# Mutations at a nanobody interface with an oxidoreductase

The target is a bacterial oxidoreductase molybdopterin-binding domain-containing protein.

Target sequence: MKEIISPINFREDRLPPGQHWVDKLIVLDIAGPPPVDLSRYRFRIFGEVEEPAVLLWDDILDLEKVKLTADFHCVTRWSAKDVQWEGFHVNEIKKLVKINHDVKAVMIHSLDGYTTNIPIEYFFDEDVIFAYKLFGKPLPADHGFPLRLVVPKLYAWKSAKFVSGVEFLKEDIPGFWEQRGYHMRGEPWKEERYS

Starting nanobody, numbered sequentially along its chain: ELQLVESGGGLVQAGGSLTVSCAASGDLSNIRGMGWSRQAPGKERELVAEIFKGGFLHYADTVKGRFTISRDNAKNTLYLQMNSLKPEDTAMYYCAALKVENGYGAAVHWGQGTQVTVSG

Folding the sequences together gives this model.
């Protein structure tokens, strides 16, 4: 199993400006976890791609597995060290669909209607995975069961819970929080919290 | 099938107050949030206010301090109290609900709207 340690863990300024370390992940919800039926689960890959794809849950589990260790930084000023995830790397998507060359961003879609946009270079990065395990155990509901995107280089709202799909976009357009005053990118070391 | 029926719209003088209501009925399961949007003639529909299951509130900048959203769970009714009304608030006001659909995913359900007209 491939193991990745995020390069953010090796930064000289490991703790971003305005953050403090906490001992465990804090749960922040606006509506709590949605109900999930894995037999009906679909992971959709669509938008600016040649042929859209749909994966069932068993297809997700068949993808090449990866472990990720990365710090986790929340816009509400807390950070957790060395969070351990297991899932599949975002590059598995490149094996499944042909992505149009003029793509600039993705929109991440979630089972509860949540969305967030990510610039394509921050999405296709060495330390970005879709996770279904946290600290060696199945992902808890309040941490994103069944599937969570993990983007260590951006604030935690970009690490969308309850992921149901990835939409490839010609233009970077705002998702849920970005429409509500949050920064389009969300880099912690640049303190990109709000617009 | 979820049904949303708005009421309470009407004609009001500038500086006045009005409350619009949205009665929800039918399949009320898995509603994650509700809100109000408005559409003036020749303009795009815009978000006004929303309230989510966990208590999160959001208001458009143009209505902050003047409008209050609330929900009565016993009556399954969403309210928008509008104070200090301006002619610019004239619009059709739509109730919306974000619902997790049977099977998979989420969708926004809309009501038919109630007209608010602010004169003077």
């Amino acid at each position: 199993m491939k193991e990745i340690i995020s390069p953010i863990n090796f930064r000289e300024d490991r703790l971003p400006p305005g953050q403090h370390w906490v001992d465990k992940l804090i749960v922040l919800d606006i509506a709590g976890p949605p109900p999930v039926d894995l037999s009906r689960y679909r992971f959709r890959i669509f938008g600016e791609v040649e042929e859209p794809a749909v994966l069932l849950w068993d297809d997700i589990l068949d993808l090449e597995k990866v472990k990720l260790t990365a710090d986790f930084h929340c816009v509400t000023r807390w950070s957790a060290k060395d969070v351990q995830w297991e899932g599949f790397h975002v590059n598995e998507i490149k094996k499944l669909v042909k992505i149009n060359h003029d793509v600039k961003a993705v929109m991440i879609h979630s089972l509860d209607g949540y969305t967030t946009n990510i610039p394509i270079e921050y999405f296709f990065d060495e330390d970005v995975i879709f996770a279904y395990k946290l600290f060696g155990k199945p992902l808890p509901a309040d941490h994103g069961f069944p599937l969570r995107l993990v983007v260590p280089k951006l604030y935690a709202w970009k690490s969308a819970k309850f992921v149901s799909g990835v939409e490839f976009l010609k233009e970077d357009i705002p998702g849920f929080w970005e429409q509500r005053g949050y920064h389009m990118r969300g880099e912690p070391w640049k303190e990109e919290r709000y617009s | 099938e979820l049904q949303l029926v708005e009421s309470g719209g009407g004609l009001v003088q500038a500086g006045g107050s009005l409350t619009v209501s949205c009665a929800a009925s039918g399949d009320l399961s898995n509603i994650r949030g509700m809100g109000w949007s408005r559409q003036a003639p020749g303009k795009e529909r815009e978000l006004v206010a929303e309230i989510f299951k966990g208590g999160f509130l959001h208001y458009a900048d143009t209505v902050k301090g003047r409008f209050t959203i609330s929900r009565d769970n016993a009556k399954n009714t969403l309210y928008l109290q509008m104070n200090s009304l301006k002619p610019e608030d004239t619009a059709m006001y739509y109730c919306a609900a974000l619902k997790v659909e049977n099977g998979y995913g989420a969708a926004v359900h809309w009501g038919q709207g109630t007209q608010v007209t602010v004169s003077g």

All structures and binding effects described here are computed, not measured.

## The CDR2 and CDR3 contacts

The first variant combines E50Y and F52W in the binder's CDR2, where Glu50 forms a salt bridge with target Arg180 and Phe52 rests against target Ile30 and Phe176. In this variant, the predicted interaction is greatly weakened. No reliable binding mode emerges, perhaps through lost charge pairing or added bulk. The starting design remains the template, the best design so far, on which each new variant is built.

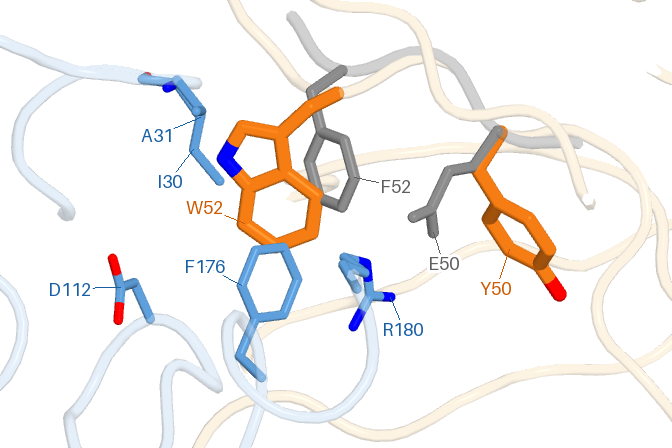
E50Y and F52W overlaid on the template's pose near target Ile30, Phe176 and Arg180, with old side chains gray, new ones orange and target residues blue. The close-ups each come from a single predicted structure, whose polar contacts are dashed; the discussion ignores those that don't recur across predictions.

G103Y replaces a CDR3 glycine that grazes target Arg40. Set against the template, its modelled binding is about the same, and it is not kept. Tyr103 meets target Pro35 and Val36, but binder Ala106 loses contact with target Asp112, so gain and loss may cancel.

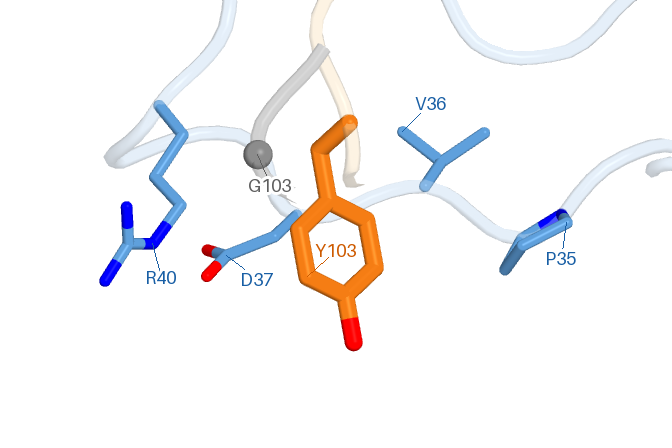
G103Y beside target Pro35, Val36 and Arg40.

F56K and H58F alter CDR2, where Phe56 lies against target Ile30 and Trp177, and His58 against target Arg180. The pair is predicted to make the binder stick less tightly and is dropped. Phe58 keeps the arginine contact and binder Leu98 reaches target Gly113, but Lys56 finds no stable partner. A charged side chain probably suits that hydrophobic patch poorly.

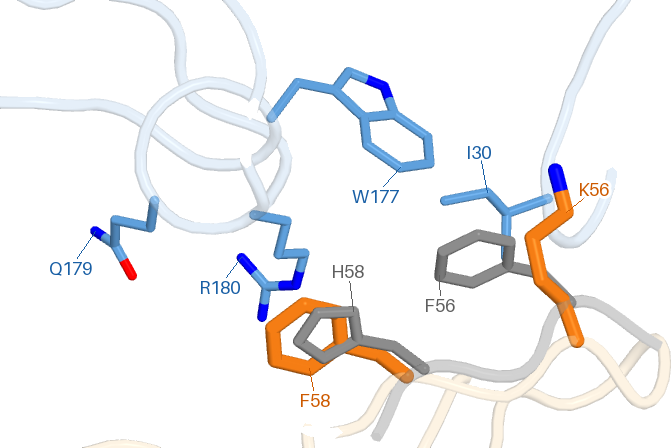
F56K and H58F with target Ile30, Trp177 and Arg180.

## Around target Asp112 and Arg180

N30K in CDR1 and L98R in CDR3 replace residues that only brush target Pro35 and Asp112, respectively. The computed interaction is much weaker, and the template stands. The binder cannot be placed with confidence, so contacts do not reveal which mutation is responsible.

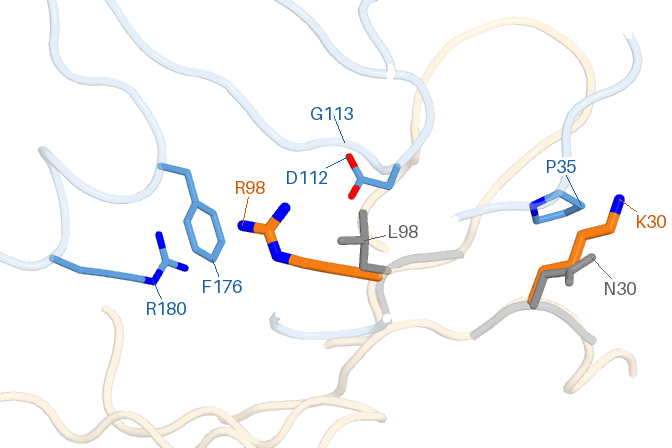
N30K and L98R near target Pro35, Asp112 and Gly113.

E50A removes the binder carboxylate that pairs with target Arg180. Compared with the template, predicted binding is far inferior, and Glu50 stays. The variant has no dependable bound position. Because this mutation comes alone, it suggests that the salt bridge anchors the interface.

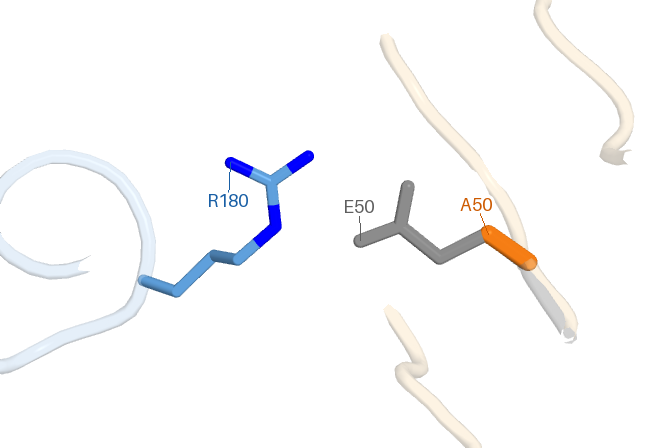
E50A overlaid on the template's pose beside target Arg180.

F52Y adds a hydroxyl to the ring facing target Ile30 and Phe176, while Y104R replaces a CDR3 tyrosine lying against target Tyr41, Arg42 and Leu111. The binder is expected to stick far less tightly, and neither mutation is kept. Its placement becomes uncertain. A polar group in a nonpolar patch or a positive charge near target Arg42 could be responsible.

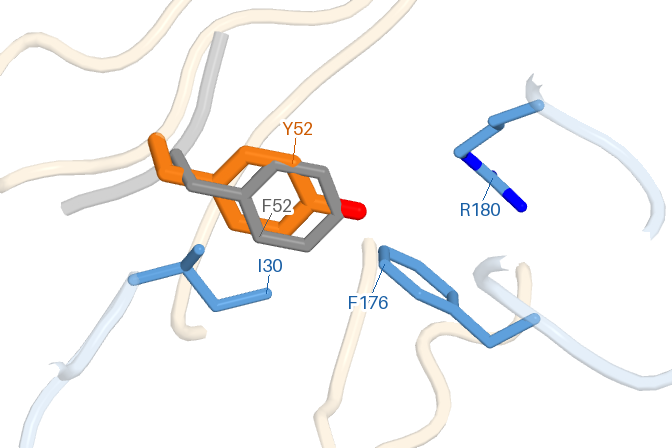
F52Y overlaid on the template's pose near target Ile30, Phe176 and Arg180.

R32H changes a CDR1 arginine that contacts target Ala31 and Pro34, hydrogen-bonds to the backbone of target Gly32 and forms a salt bridge with target Asp112. The modelled interaction is sharply weakened, and the mutation is discarded. No convincing complex results, probably because histidine, shorter and mostly neutral, cannot reproduce that network.

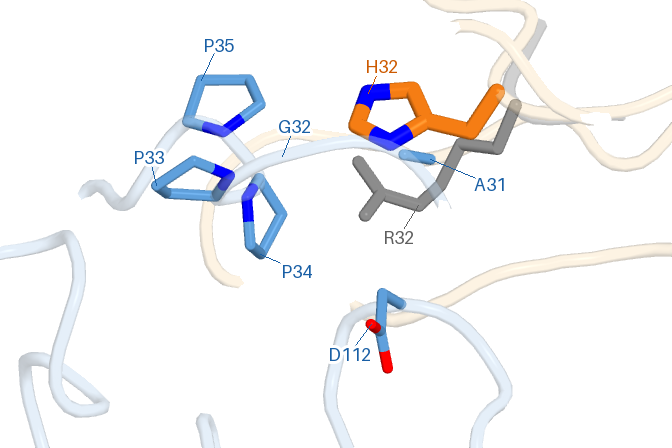
R32H beside target Ala31, Gly32, Pro34 and Asp112.

H58F is next paired with V100L. Binder His58 rests on target Arg180, and Val100 in CDR3 lightly touches target Pro34, Pro35, Leu111 and Asp112. Predicted binding is superior, and this variant becomes the template. Phe58 stays against target Arg180, now joined by binder framework residue Leu47. Leu100 packs against target Asp112, while binder Arg32 loses that packing but keeps its salt bridge. The larger nonpolar side chains may fill the interface better, although neither mutation is tested alone.

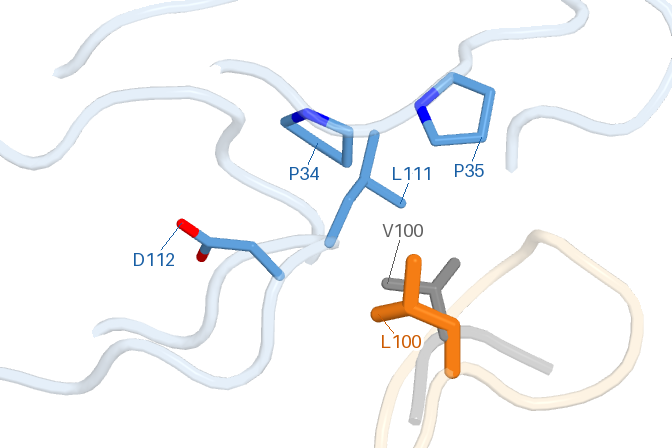
V100L among target Pro34, Pro35, Leu111 and Asp112.

## The target's Ile30 loop and Phe176 helix

G54Y adds a side chain to a CDR2 position that only skims target Ile30 and Ala31. Put simply, it is predicted to make the binder stick more tightly, and it enters the template. Tyr54 lies along the target loop from Asp29 to Gly32, with the backbone hydrogen bond to Ile30 also seen in the starting design. Binder Arg32 and Lys53 regain packing against target Asp112 and Ala31, respectively. The ring probably helps by covering more of the loop.

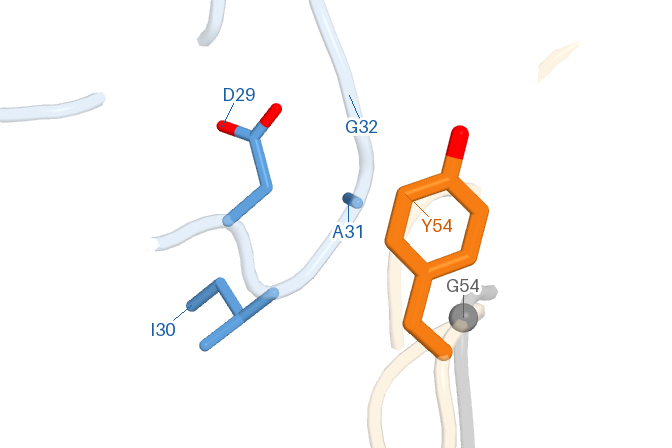
G54Y beside target Asp29, Ile30, Ala31 and Gly32.

R32V and K53I replace basic binder residues that both touch target Ala31, the arginine also bonding to target Gly32 and Asp112. In this variant, the computed interaction is severely weakened, and the template is retained. No credible binding geometry remains. Losing the arginine could suffice, as R32H suggests, so the effect of K53I is unresolved.

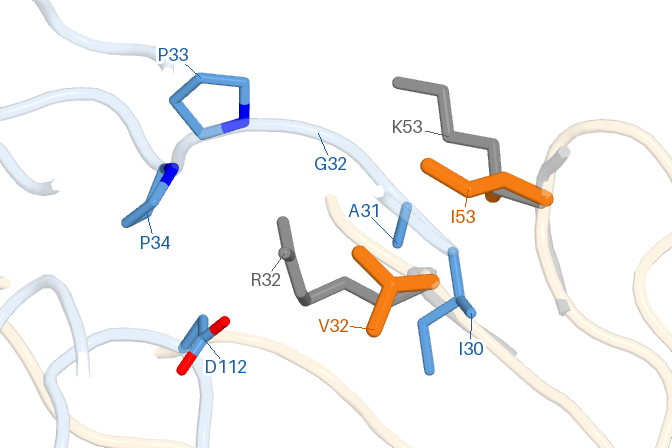
R32V and K53I overlaid on the template's pose near target Ala31, Gly32 and Asp112.

E50D shortens the acid paired with target Arg180, and G103K replaces the glycine grazing target Arg40. Against the template, modelled binding is far inferior, and both are rejected. The bound orientation is uncertain. Aspartate may fall short of its partner, or lysine may be repelled by target Arg40.

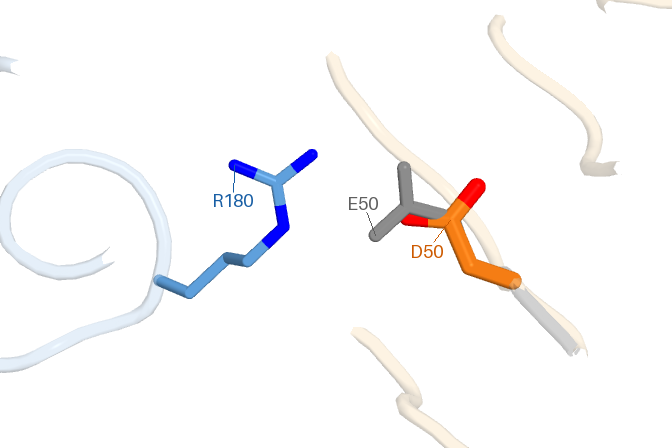
E50D overlaid on the template's pose beside target Arg180.

F52L and K53M change CDR2 neighbours, the first touching target Ile30 and Phe176 and the second target Ala31. The binder is expected to hold much less tightly, so neither is carried forward. No reliable complex emerges. Leucine may be a poor substitute for a flat ring, though the lysine's loss could also matter.

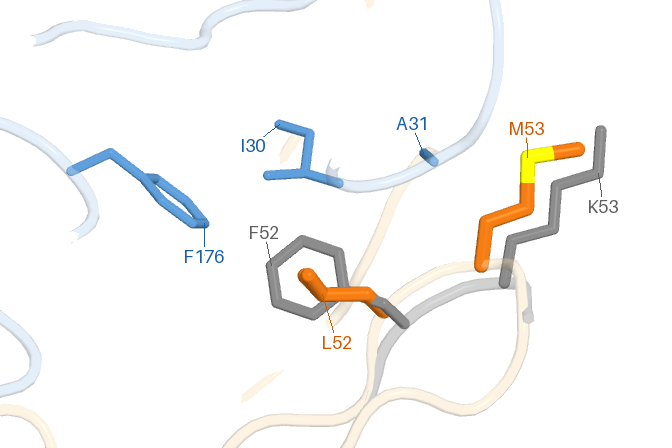
F52L and K53M with target Ile30, Ala31 and Phe176.

F56M replaces the binder ring against target Ile30 and Trp177, and F58M the ring against target Arg180. The predicted interaction is greatly weakened, and both phenylalanines stay. Met56 keeps the same partners, while Met58 shifts to target Trp177. Flexible chains may pack less effectively than rings here, and a possible cation–π interaction with the arginine would be lost.

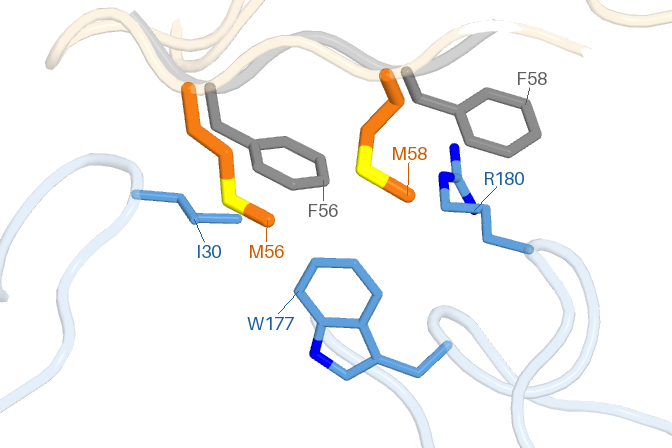
F56M and F58M with target Ile30, Trp177 and Arg180.

F52P puts proline in place of the binder ring contacting target Ile30 and Phe176. Its computed binding is far inferior to the template's, and it is set aside. The binder has no well-defined placement. Proline removes the aromatic surface and may also distort the backbone.

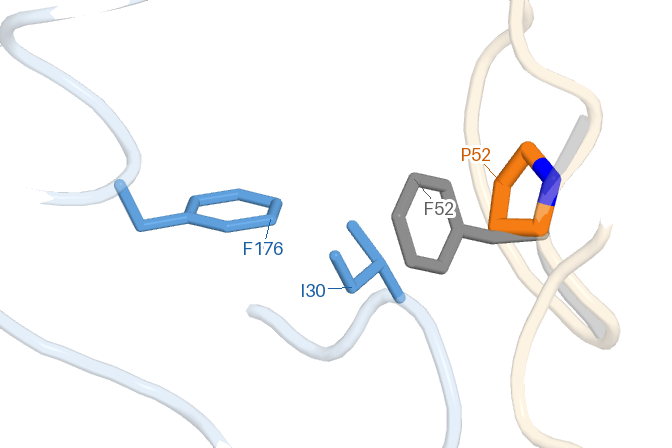
F52P overlaid on the template's pose near target Ile30 and Phe176.

## The interface centre and rim

L28I and G33L alter CDR1 residues that have no consistent target contact. Together they are predicted to make the binder stick more tightly, and both join the template. Leu33 now reaches target Phe176, Ile28 still lacks a stable partner, and binder Tyr54 loses contact with target Gly32. The added hydrophobic packing is a plausible explanation, but no variant separates the two mutations.

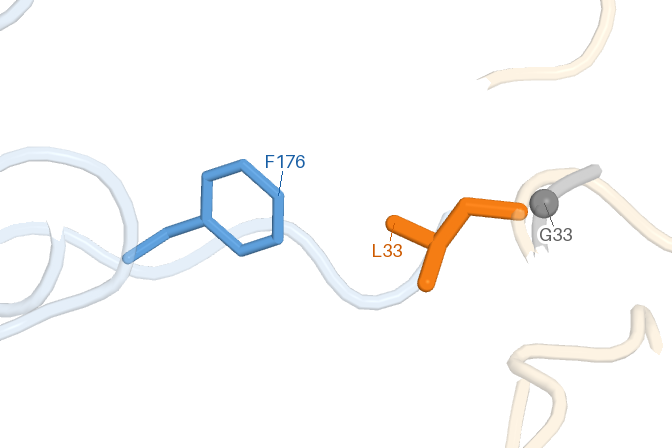
G33L beside target Phe176.

F52I replaces a binder ring that now touches target Trp177 as well as Ile30 and Phe176. In this variant, the modelled interaction is much weaker, and Phe52 stays. Ile52 reaches only target Ile30. Binder Arg32 loses its packing and salt bridge with target Asp112, and binder Tyr54 loses target Asp29, suggesting that the ring helps seat the wider interface.

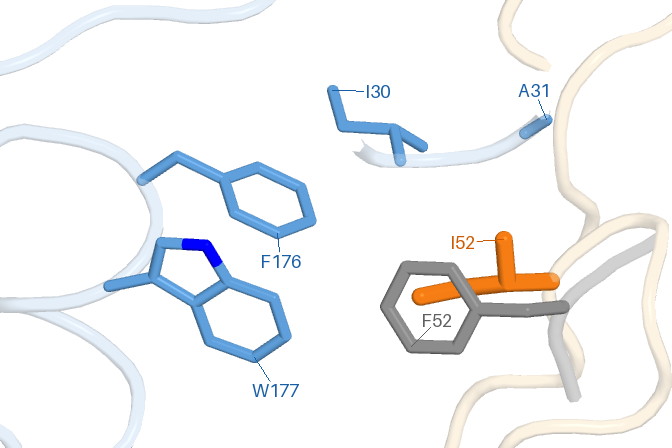
F52I with target Ile30, Phe176 and Trp177.

N102W enlarges a CDR3 residue in marginal contact with target Arg40. Set against the template, its predicted binding is inferior, and it is not adopted. Trp102 still only brushes that arginine, while binder Tyr104 loses target Tyr41 and Leu111. The bulky indole may disturb the loop without adding useful contact.

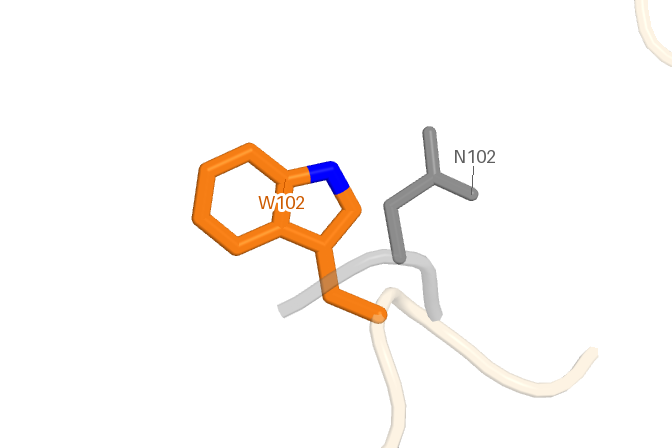
N102W, with no target residue near enough to be drawn.

## The interface as a whole

The best design carries L28I, G33L, G54Y, H58F and V100L. It is predicted to bind far better than the starting nanobody, with a confidently modelled interface.

Final sequence: ELQLVESGGGLVQAGGSLTVSCAASGDISNIRLMGWSRQAPGKERELVAEIFKYGFLFYADTVKGRFTISRDNAKNTLYLQMNSLKPEDTAMYYCAALKLENGYGAAVHWGQGTQVTVSG

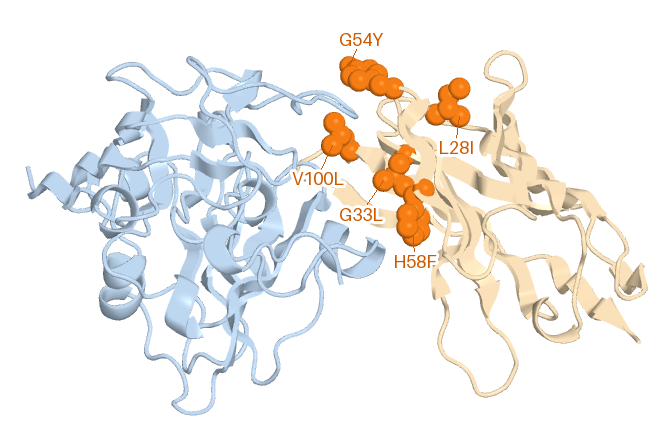
The final complex, with the target pale blue, the binder pale orange and side chains that differ from the start as orange spheres.

The predictions favor a binder with long, complementary charged side chains: Arg32 for target Asp112 and Glu50 for target Arg180. They also favor aromatic rings in CDR2, with Phe52 and Phe56 on the patch formed by target Ile30, Phe176 and Trp177, Tyr54 along the target's Ile30 loop, and Phe58 against target Arg180. Binder Leu33 and Leu100 add nonpolar packing where contact was sparse, although each arrives with another mutation, and Tyr104 covers target Tyr41 and Leu111.

The predictions disfavor shortening or neutralizing the charged anchors, replacing binder Phe52 with any residue tried, and giving up the rings at binder positions 56 and 58 together. New positive charges appear only in paired mutations with weaker predicted binding, and extra bulk at binder positions 102 and 103 brings no computed gain. Larger side chains are favored where they reach the target while leaving the established anchors in place.